The target, a transcriptional repressor from Candidatus Roizmanbacteria: MEIQVLKKIKQQGNRLTKPRKLISEIFTKVKYPLTAQEIQSLLKNENINIDLTSVYRTINLLVSAGLIDKIDWGDGRKRYEIVRSEKHHHHLVCDNCGTVENIVFKDEQWLIDRIKKKIKFQIKRHSLEFFGLCQKCH

The starting design, a 63-residue minibinder: QLKYPGAKTRRERRRARRELIREIQQVNNKIALYRFEQGDGDSPELEALKEERSALIIERKAL

Computed backbone of the complex, before any changes:
């Protein structure tokens, strides 16, 4: 089954290898930030045994194409998630159990406006991630 | 129930921490597999995996 991600890879002249097709499927089905190691493990479950360097090669292709986002939770491992249509999609991460909740703010213009009152700056992008304790852990 | 209750020396704690990191990774791989095959909804199976992960994270942080 061909999806928009696979079509974009093909449009850029890249080969649609079996690992690349499955990585694209993983990002479209799993609405949860994933590490390269988790992606490698999913590939291994389908008898696709490739090293992390090969996984990162496809990840970097998809990031540069604007199809997935790179997320940094400050723990030494980057995570990746399919780009969403919702504005202001962010995560709440529990320090105790590792649970991740998705949060969407309908409007962050009030924050942008407050920054612009203090300093003139062209804001191109921002990242906002929250860390703490979920309801079960506080 | 702790997996490494006898880790007392710096070397023993460091080894236990490495093993807990590995075990947490294995649970995260199972969660990713579950989400890939079954979708993002809540289920008893997913909650059990999250509880296993929580216990491992708590033990690792105590070392």
């Amino acid at each position: 089954m061909e999806i928009q991600v696979l079509k974009k890879i093909k449009q850029q002249g890249n080969r649609l290898t079996k690992p690349r097709k499955l990585i694209s499927e993983i990002f479209t089905k799993v609405k949860y930030p994933l590490t390269a190691q988790e992606i490698q493990s999913l590939l291994k479950n389908e008898n696709i045994n490739i090293d992390l360097t090969s996984v990162y090669r496809t990840i970097n292709l998809l990031v540069s194409a604007g199809l997935i986002d790179k997320i940094d939770w400050g723990d030494g491992r980057k995570r990746y998630e399919i780009v969403r249509s919702e504005k202001h999609h962010h995560h709440l991460v529990c320090d105790n159990c590792g649970t991740v909740e998705n949060i969407v703010f309908k409007d962050e213009q009030w924050l942008i406006d407050r920054i612009k009152k203090k300093i003139k700056f062209q804001i191109k992008r921002h990242s906002l991630e929250f860390f703490g304790l979920c309801q079960k852990c506080h | 129930q702790l997996k490494y209750p006898g880790a007392k020396t710096r070397r023993e704690r460091r080894r236990a921490r490495r093993e807990l990191i590995r075990e947490i990774q294995q649970v995260n791989n199972k969660i990713a597999l579950y989400r890939f095959e079954q979708g993002d909804g809540d289920s008893p199976e997913l909650e059990a995996l999250k509880e296993e992960r929580s216990a491992l994270i708590i033990e690792r942080k105590a070392l």

The site had two parts. The binder's first helix lay against a largely helical patch of the target, where Leu22, Ile26, Val30 and Leu42 were surrounded by polar and charged residues. Its second helix met the target's Asp95 to Gly98 stretch and Lys136, while the loop between the helices reached target Lys31. All structures and binding effects here were computed rather than measured, and may be mistaken.

Round 1 tested Asp40Asn in the binder's loop, where the aspartate hydrogen-bonded to the backbone of target Lys31. The mutation was predicted to be helpful and entered the parent sequence, the best design so far, on which each next round built. Asparagine kept that bond and added one to the target's Lys29 backbone, probably because an amide can donate hydrogen bonds as well as accept them. Binder Arg53 also gained a bond to target Tyr32.

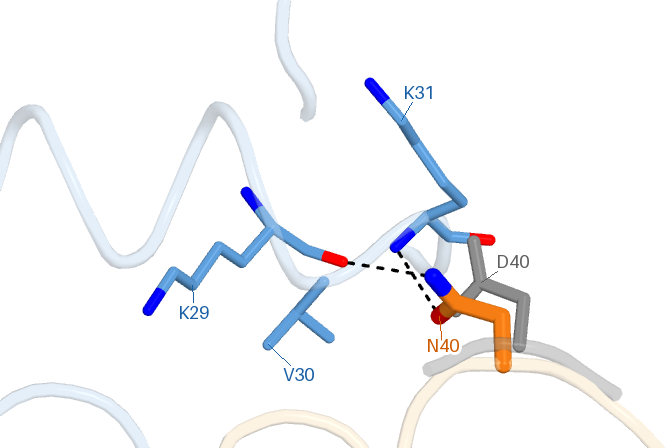
Asp40Asn, with the old side chain in gray, the new one in orange, and target Lys29, Val30 and Lys31 in blue. The close-ups each come from a single predicted structure, whose polar contacts are dashed; the text goes by what most predictions agree on, which may be fewer bonds.

In round 2, Lys61Asn replaced a second-helix lysine that hydrogen-bonded to target Asn96 and the Asp95 backbone. Predicted binding was about the same, and the parent sequence stood. Asparagine only grazed Asp95, suggesting that those bonds contributed little.

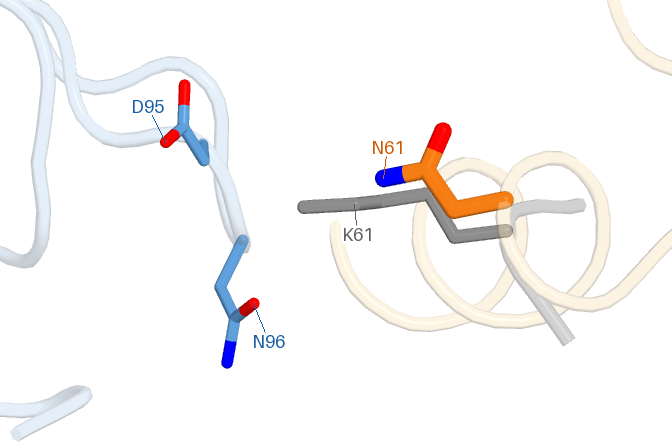
Lys61Asn beside target Asp95 and Asn96.

Round 3 made Asn28Ser in the first helix, where the asparagine only brushed target Glu38. It was predicted to be very harmful and was dropped. The variant could not be placed reliably on the target, a loss that so faint a contact did not explain.

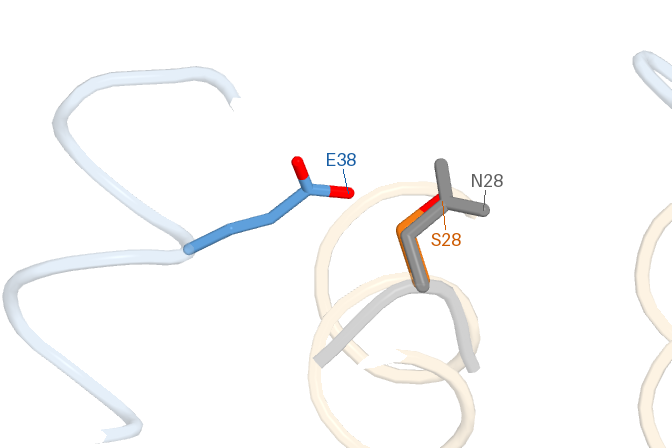
Asn28Ser near target Glu38.

Round 4 combined Glu37Lys/Lys61Asn. Binder Glu37, in the first helix, sat near the like-charged target Glu46, while Lys61 bonded to target Asp95 and Asn96. The variant was predicted to bind more tightly, and both mutations were kept. Lys37 formed a salt bridge with Glu46, Asn61 gave up the lysine's bonds, and binder Phe36 regained a contact with target Leu42 lost in round 1. Since Lys61Asn alone had been neutral, the gain probably came from turning repulsion into attraction.

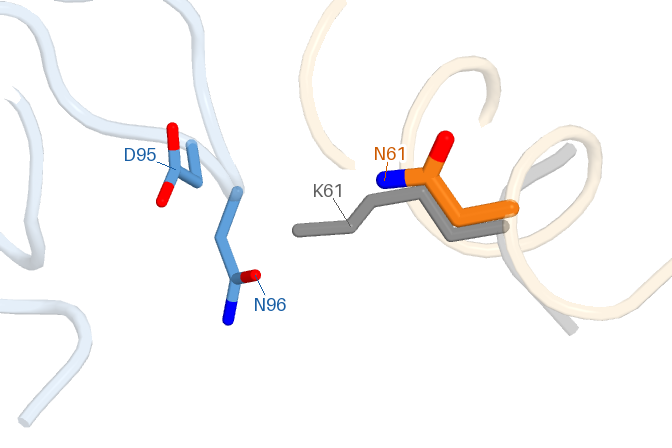
Lys61Asn with target Asp95 and Asn96.

Ser54Ala, in round 5, changed a second-helix serine resting against target Cys97. It was predicted to be harmless but no improvement, and was not kept. Alanine held the same contact, so the hydroxyl seemed dispensable.

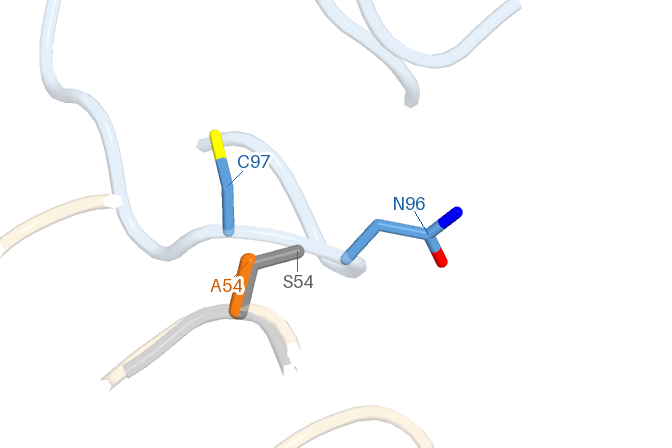
Ser54Ala beside target Asn96 and Cys97.

Round 6 tried Asn29Ile, where the first helix met target Ser41. The variant was predicted to bind more weakly and was set aside. Isoleucine touched target Glu38 as well as Ser41, but binder Phe36 lost contact with target Leu42. A branched, nonpolar side chain may have fitted this polar spot poorly.

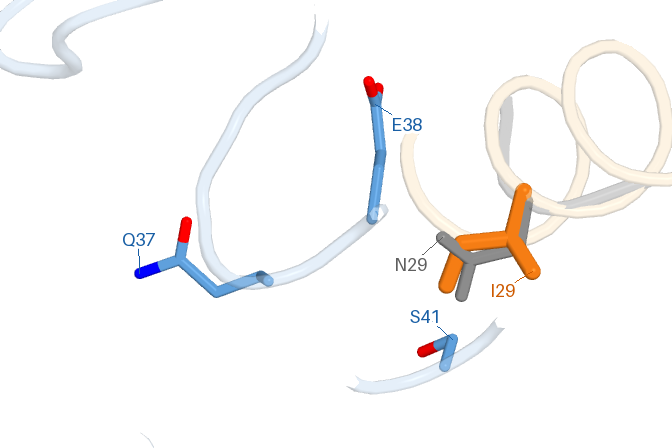
Asn29Ile among target Gln37, Glu38 and Ser41.

Round 7 returned to the serine beside target Cys97 with Ser54Trp. The predicted effect was neutral, leaving the parent sequence unchanged. Tryptophan touched target Cys97 and Lys136, whose salt bridge passed from binder Glu47 to Glu51. Binder Arg53 lost its hydrogen bonds to target Tyr32 and Cys97, while binder Asn61 gained one to the target's Asn96 backbone. Gains and losses may have cancelled.

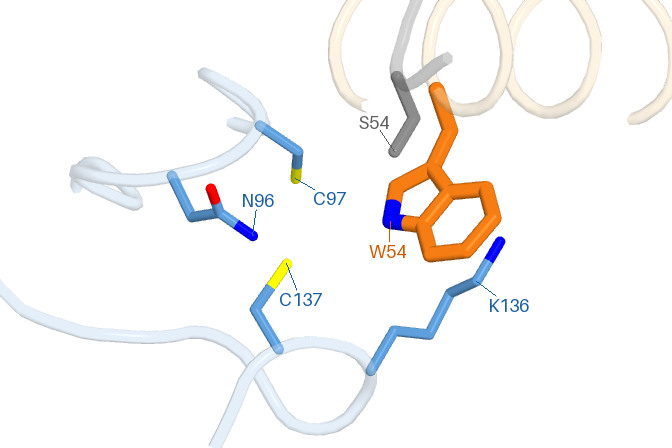
Ser54Trp with target Asn96, Cys97, Lys136 and Cys137.

In round 8, Arg35Phe/Ser54Asn changed a first-helix arginine lying against target Tyr32 and the serine at target Cys97. The pair was predicted to be harmful and was discarded. Phe35 touched target Val30 and Tyr32, and Asn54 hydrogen-bonded to target Asn96. Binder Ile31 and Ala32 also reached Tyr32, but binder Arg53 lost its bond there, and Asn40 lost its bonds to the target backbone. Those losses may have outweighed the gains, though neither mutation could be blamed alone.

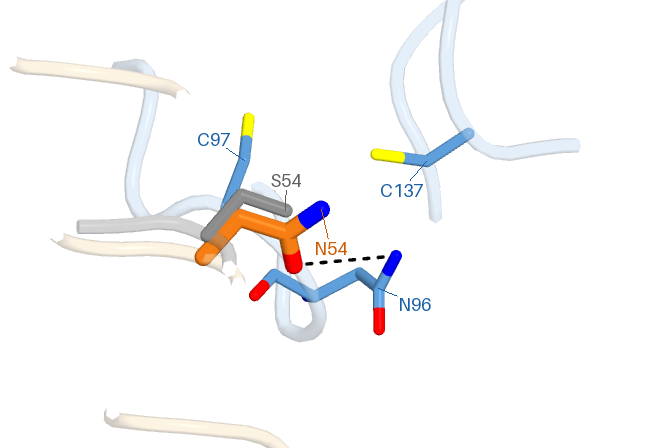
Ser54Asn beside target Asn96, Cys97 and Cys137.

Round 9 introduced Ala32Tyr at a first-helix alanine that sat against target Leu42. The variant was predicted to bind far more weakly and was rejected. No dependable model of the complex emerged, most likely because the ring could not fit where a methyl group had been.

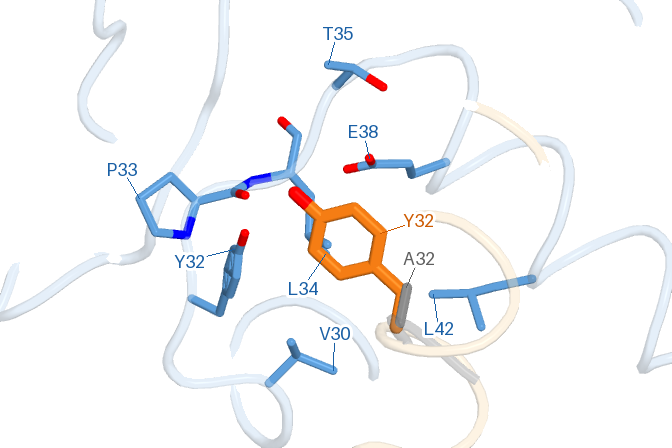
Ala32Tyr laid onto the earlier design's pose, near target Val30, Tyr32, Leu34, Glu38 and Leu42.

Gln25Asp, in round 10, altered a first-helix glutamine hydrogen-bonded to target Arg77. Predicted to be helpful, it joined the parent sequence. The hydrogen bond became a salt bridge, and the added attraction to the positive arginine was the likely reason.

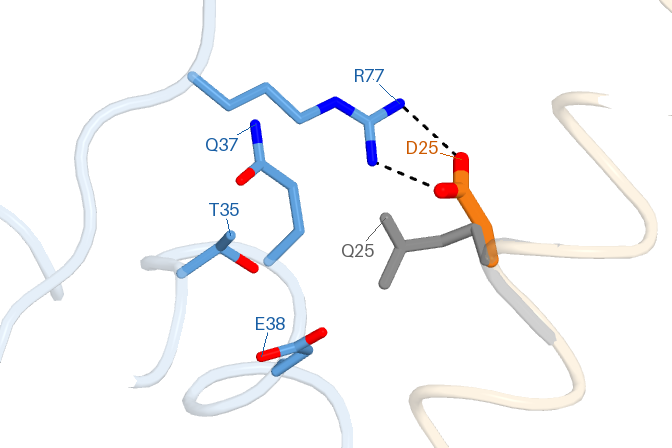
Gln25Asp with target Thr35, Gln37, Glu38 and Arg77.

Round 11 tested Ile58Gln, where the second helix leaned on target Asn96. Predicted binding hardly moved, and isoleucine stayed. Glutamine scarcely reached Asn96, so this contact appeared to matter little.

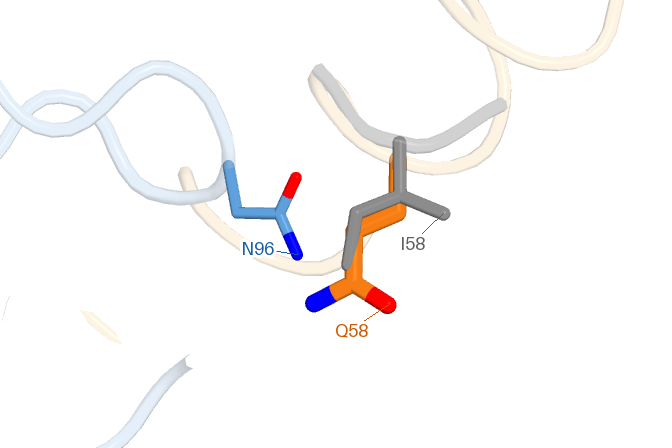
Ile58Gln beside target Asn96.

Round 12 made Phe36Gly/Lys50Gly. In the first helix, Phe36 nestled among target Leu22, Glu25, Ile26, Lys29, Val30 and Leu42, whereas second-helix Lys50 had no lasting target contact. The pair was predicted to be very harmful and was dropped. The binder no longer had a reliable bound position. Losing the aromatic ring was the likeliest cause, but the mutations were not separated, and either glycine could have destabilized its helix.

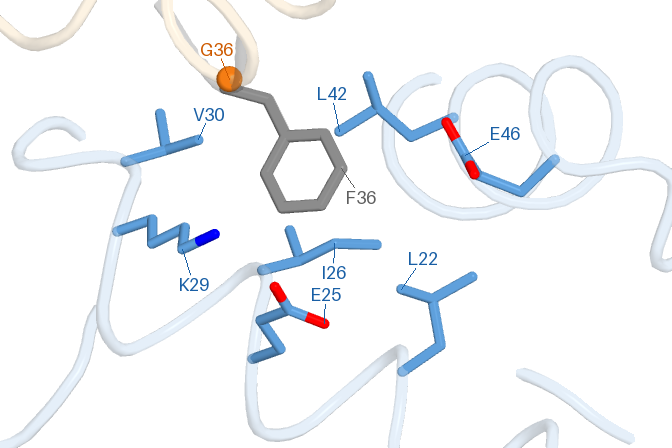
Phe36Gly laid onto the earlier design's pose, among target Leu22, Glu25, Ile26, Lys29, Val30, Leu42 and Glu46.

In round 13, Asn40Tyr replaced the loop asparagine bonded to the backbones of target Lys29 and Lys31. The variant was predicted to bind more weakly, so asparagine remained. Tyrosine found no stable contact, and binder Phe36 lost touch with target Leu22. The bulky ring presumably could not stand in for the short amide.

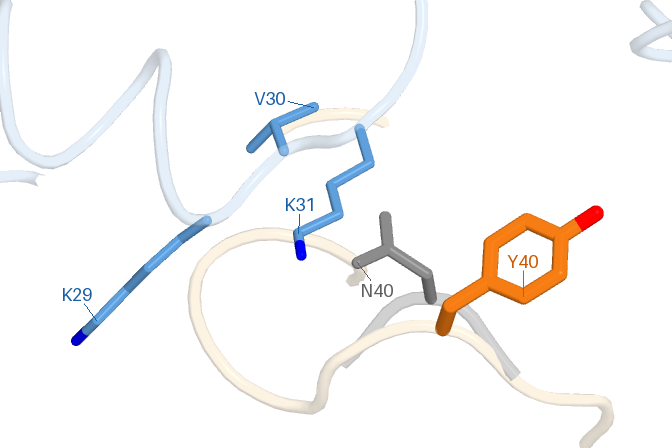
Asn40Tyr near target Lys29, Val30 and Lys31.

Round 14 paired Leu33Val/Arg53Lys. First-helix Leu33 lay against target Leu42 and Asn45, while second-helix Arg53 bonded to the target's Cys97 backbone and touched Gly98. Together the mutations were predicted to be harmless, without any gain, and neither was kept. Valine retained leucine's partners, Lys53 hydrogen-bonded to target Tyr32 instead, and binder Phe36 reached target Glu46, apparently an even trade.

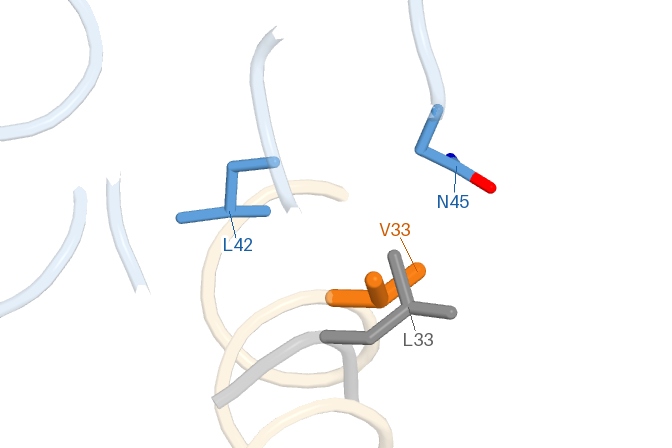
Leu33Val beside target Leu42 and Asn45.

Round 15 took Leu33Val alone, again at target Leu42 and Asn45. It was predicted to be harmful and was left out. Valine again kept those partners and binder Phe36 again reached target Glu46, so the contacts did not explain the loss. The shorter, branched side chain may have fitted less snugly or suited the helix less, a cost that Arg53Lys seemed to have offset in round 14.

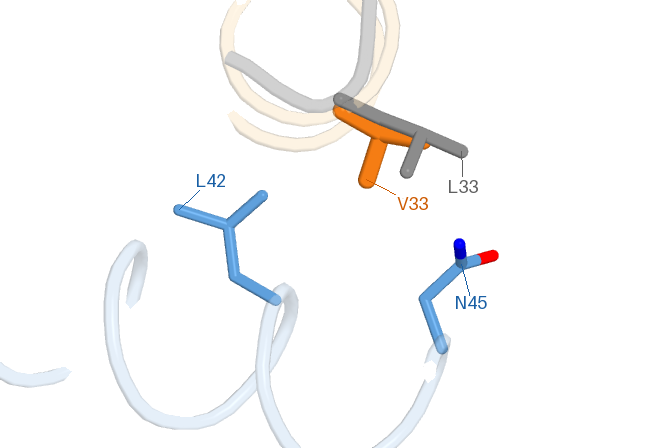
Leu33Val with target Leu42 and Asn45.

Lys37Met, in round 16, changed the binder lysine salt-bridged to target Glu46. The variant was predicted to bind more weakly, and lysine stayed. Methionine, similar in length but uncharged, only skimmed Glu46, and binder Phe36 lost contact with target Leu22. This supported the inference that the positive charge itself mattered.

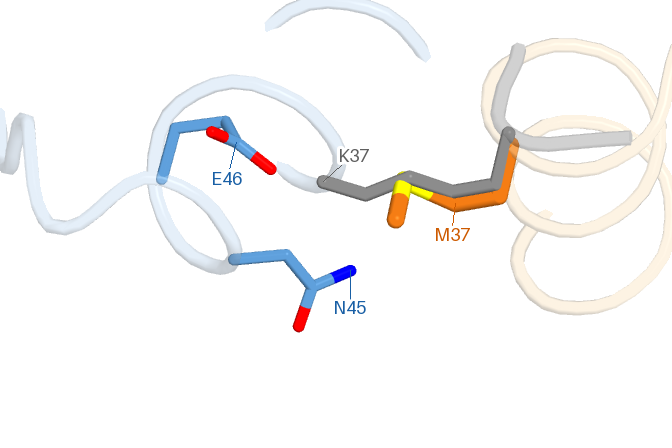
Lys37Met near target Asn45 and Glu46.

Round 17 tried Ile31Val/Asn61His. First-helix Ile31 had no persistent target contact, and Asn61 only grazed target Asp95. The pair was predicted to be neutral and was not adopted. Val31 stayed clear of the target, while His61 bonded to the Asp95 backbone and touched target Asn96. Once more, contacts at position 61 seemed to count for little.

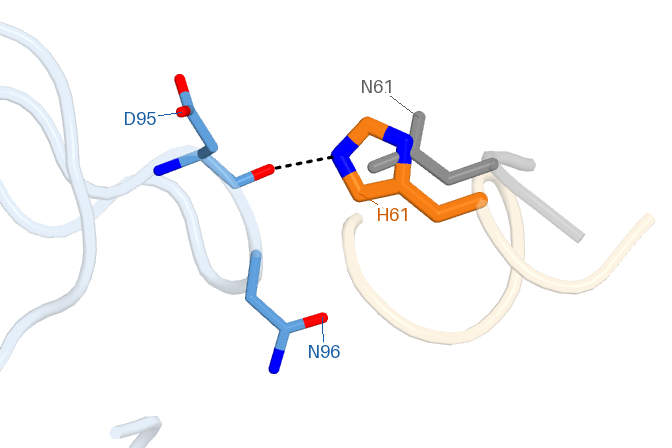
Asn61His beside target Asp95 and Asn96.

The best design overall carried Gln25Asp/Glu37Lys/Asp40Asn/Lys61Asn. It was predicted to bind far more tightly than the start, through a confidently modelled interface.

Its sequence: QLKYPGAKTRRERRRARRELIREIDQVNNKIALYRFKQGNGDSPELEALKEERSALIIERNAL

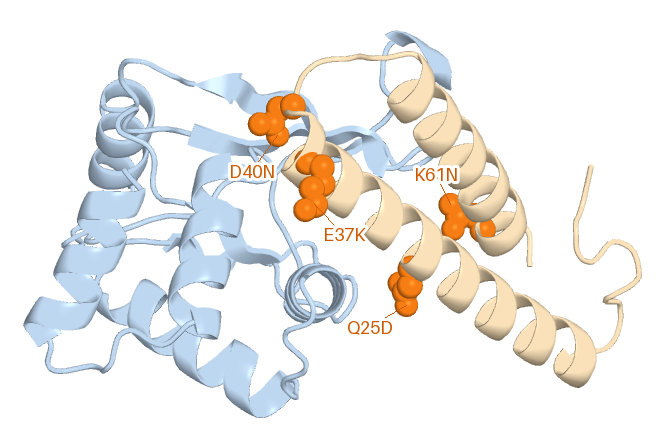
The whole final complex, with the target in pale blue, the binder in pale orange and the side chains that differ from the start as orange spheres.

For this target, the predictions favored a close-fitting nonpolar center on the binder's first helix: aromatic Phe36 in the patch formed by target Leu22, Ile26, Val30 and Leu42, with small Ala32 and aliphatic Leu33 against Leu42. Around it they favored matched polar groups, namely a negative side chain at binder position 25 for target Arg77, a positive one at 37 for target Glu46, and a short amide at 40 for the target backbone at Lys29 and Lys31. Asparagine was also preferred at binder positions 28 and 29, while second-helix positions 54, 58 and 61 tolerated varied side chains. The predictions argued against bulk at binder positions 32 and 40, an acidic or nonpolar residue at 37, serine at 28, isoleucine at 29, valine alone at 33 and, probably, removing the ring at 36.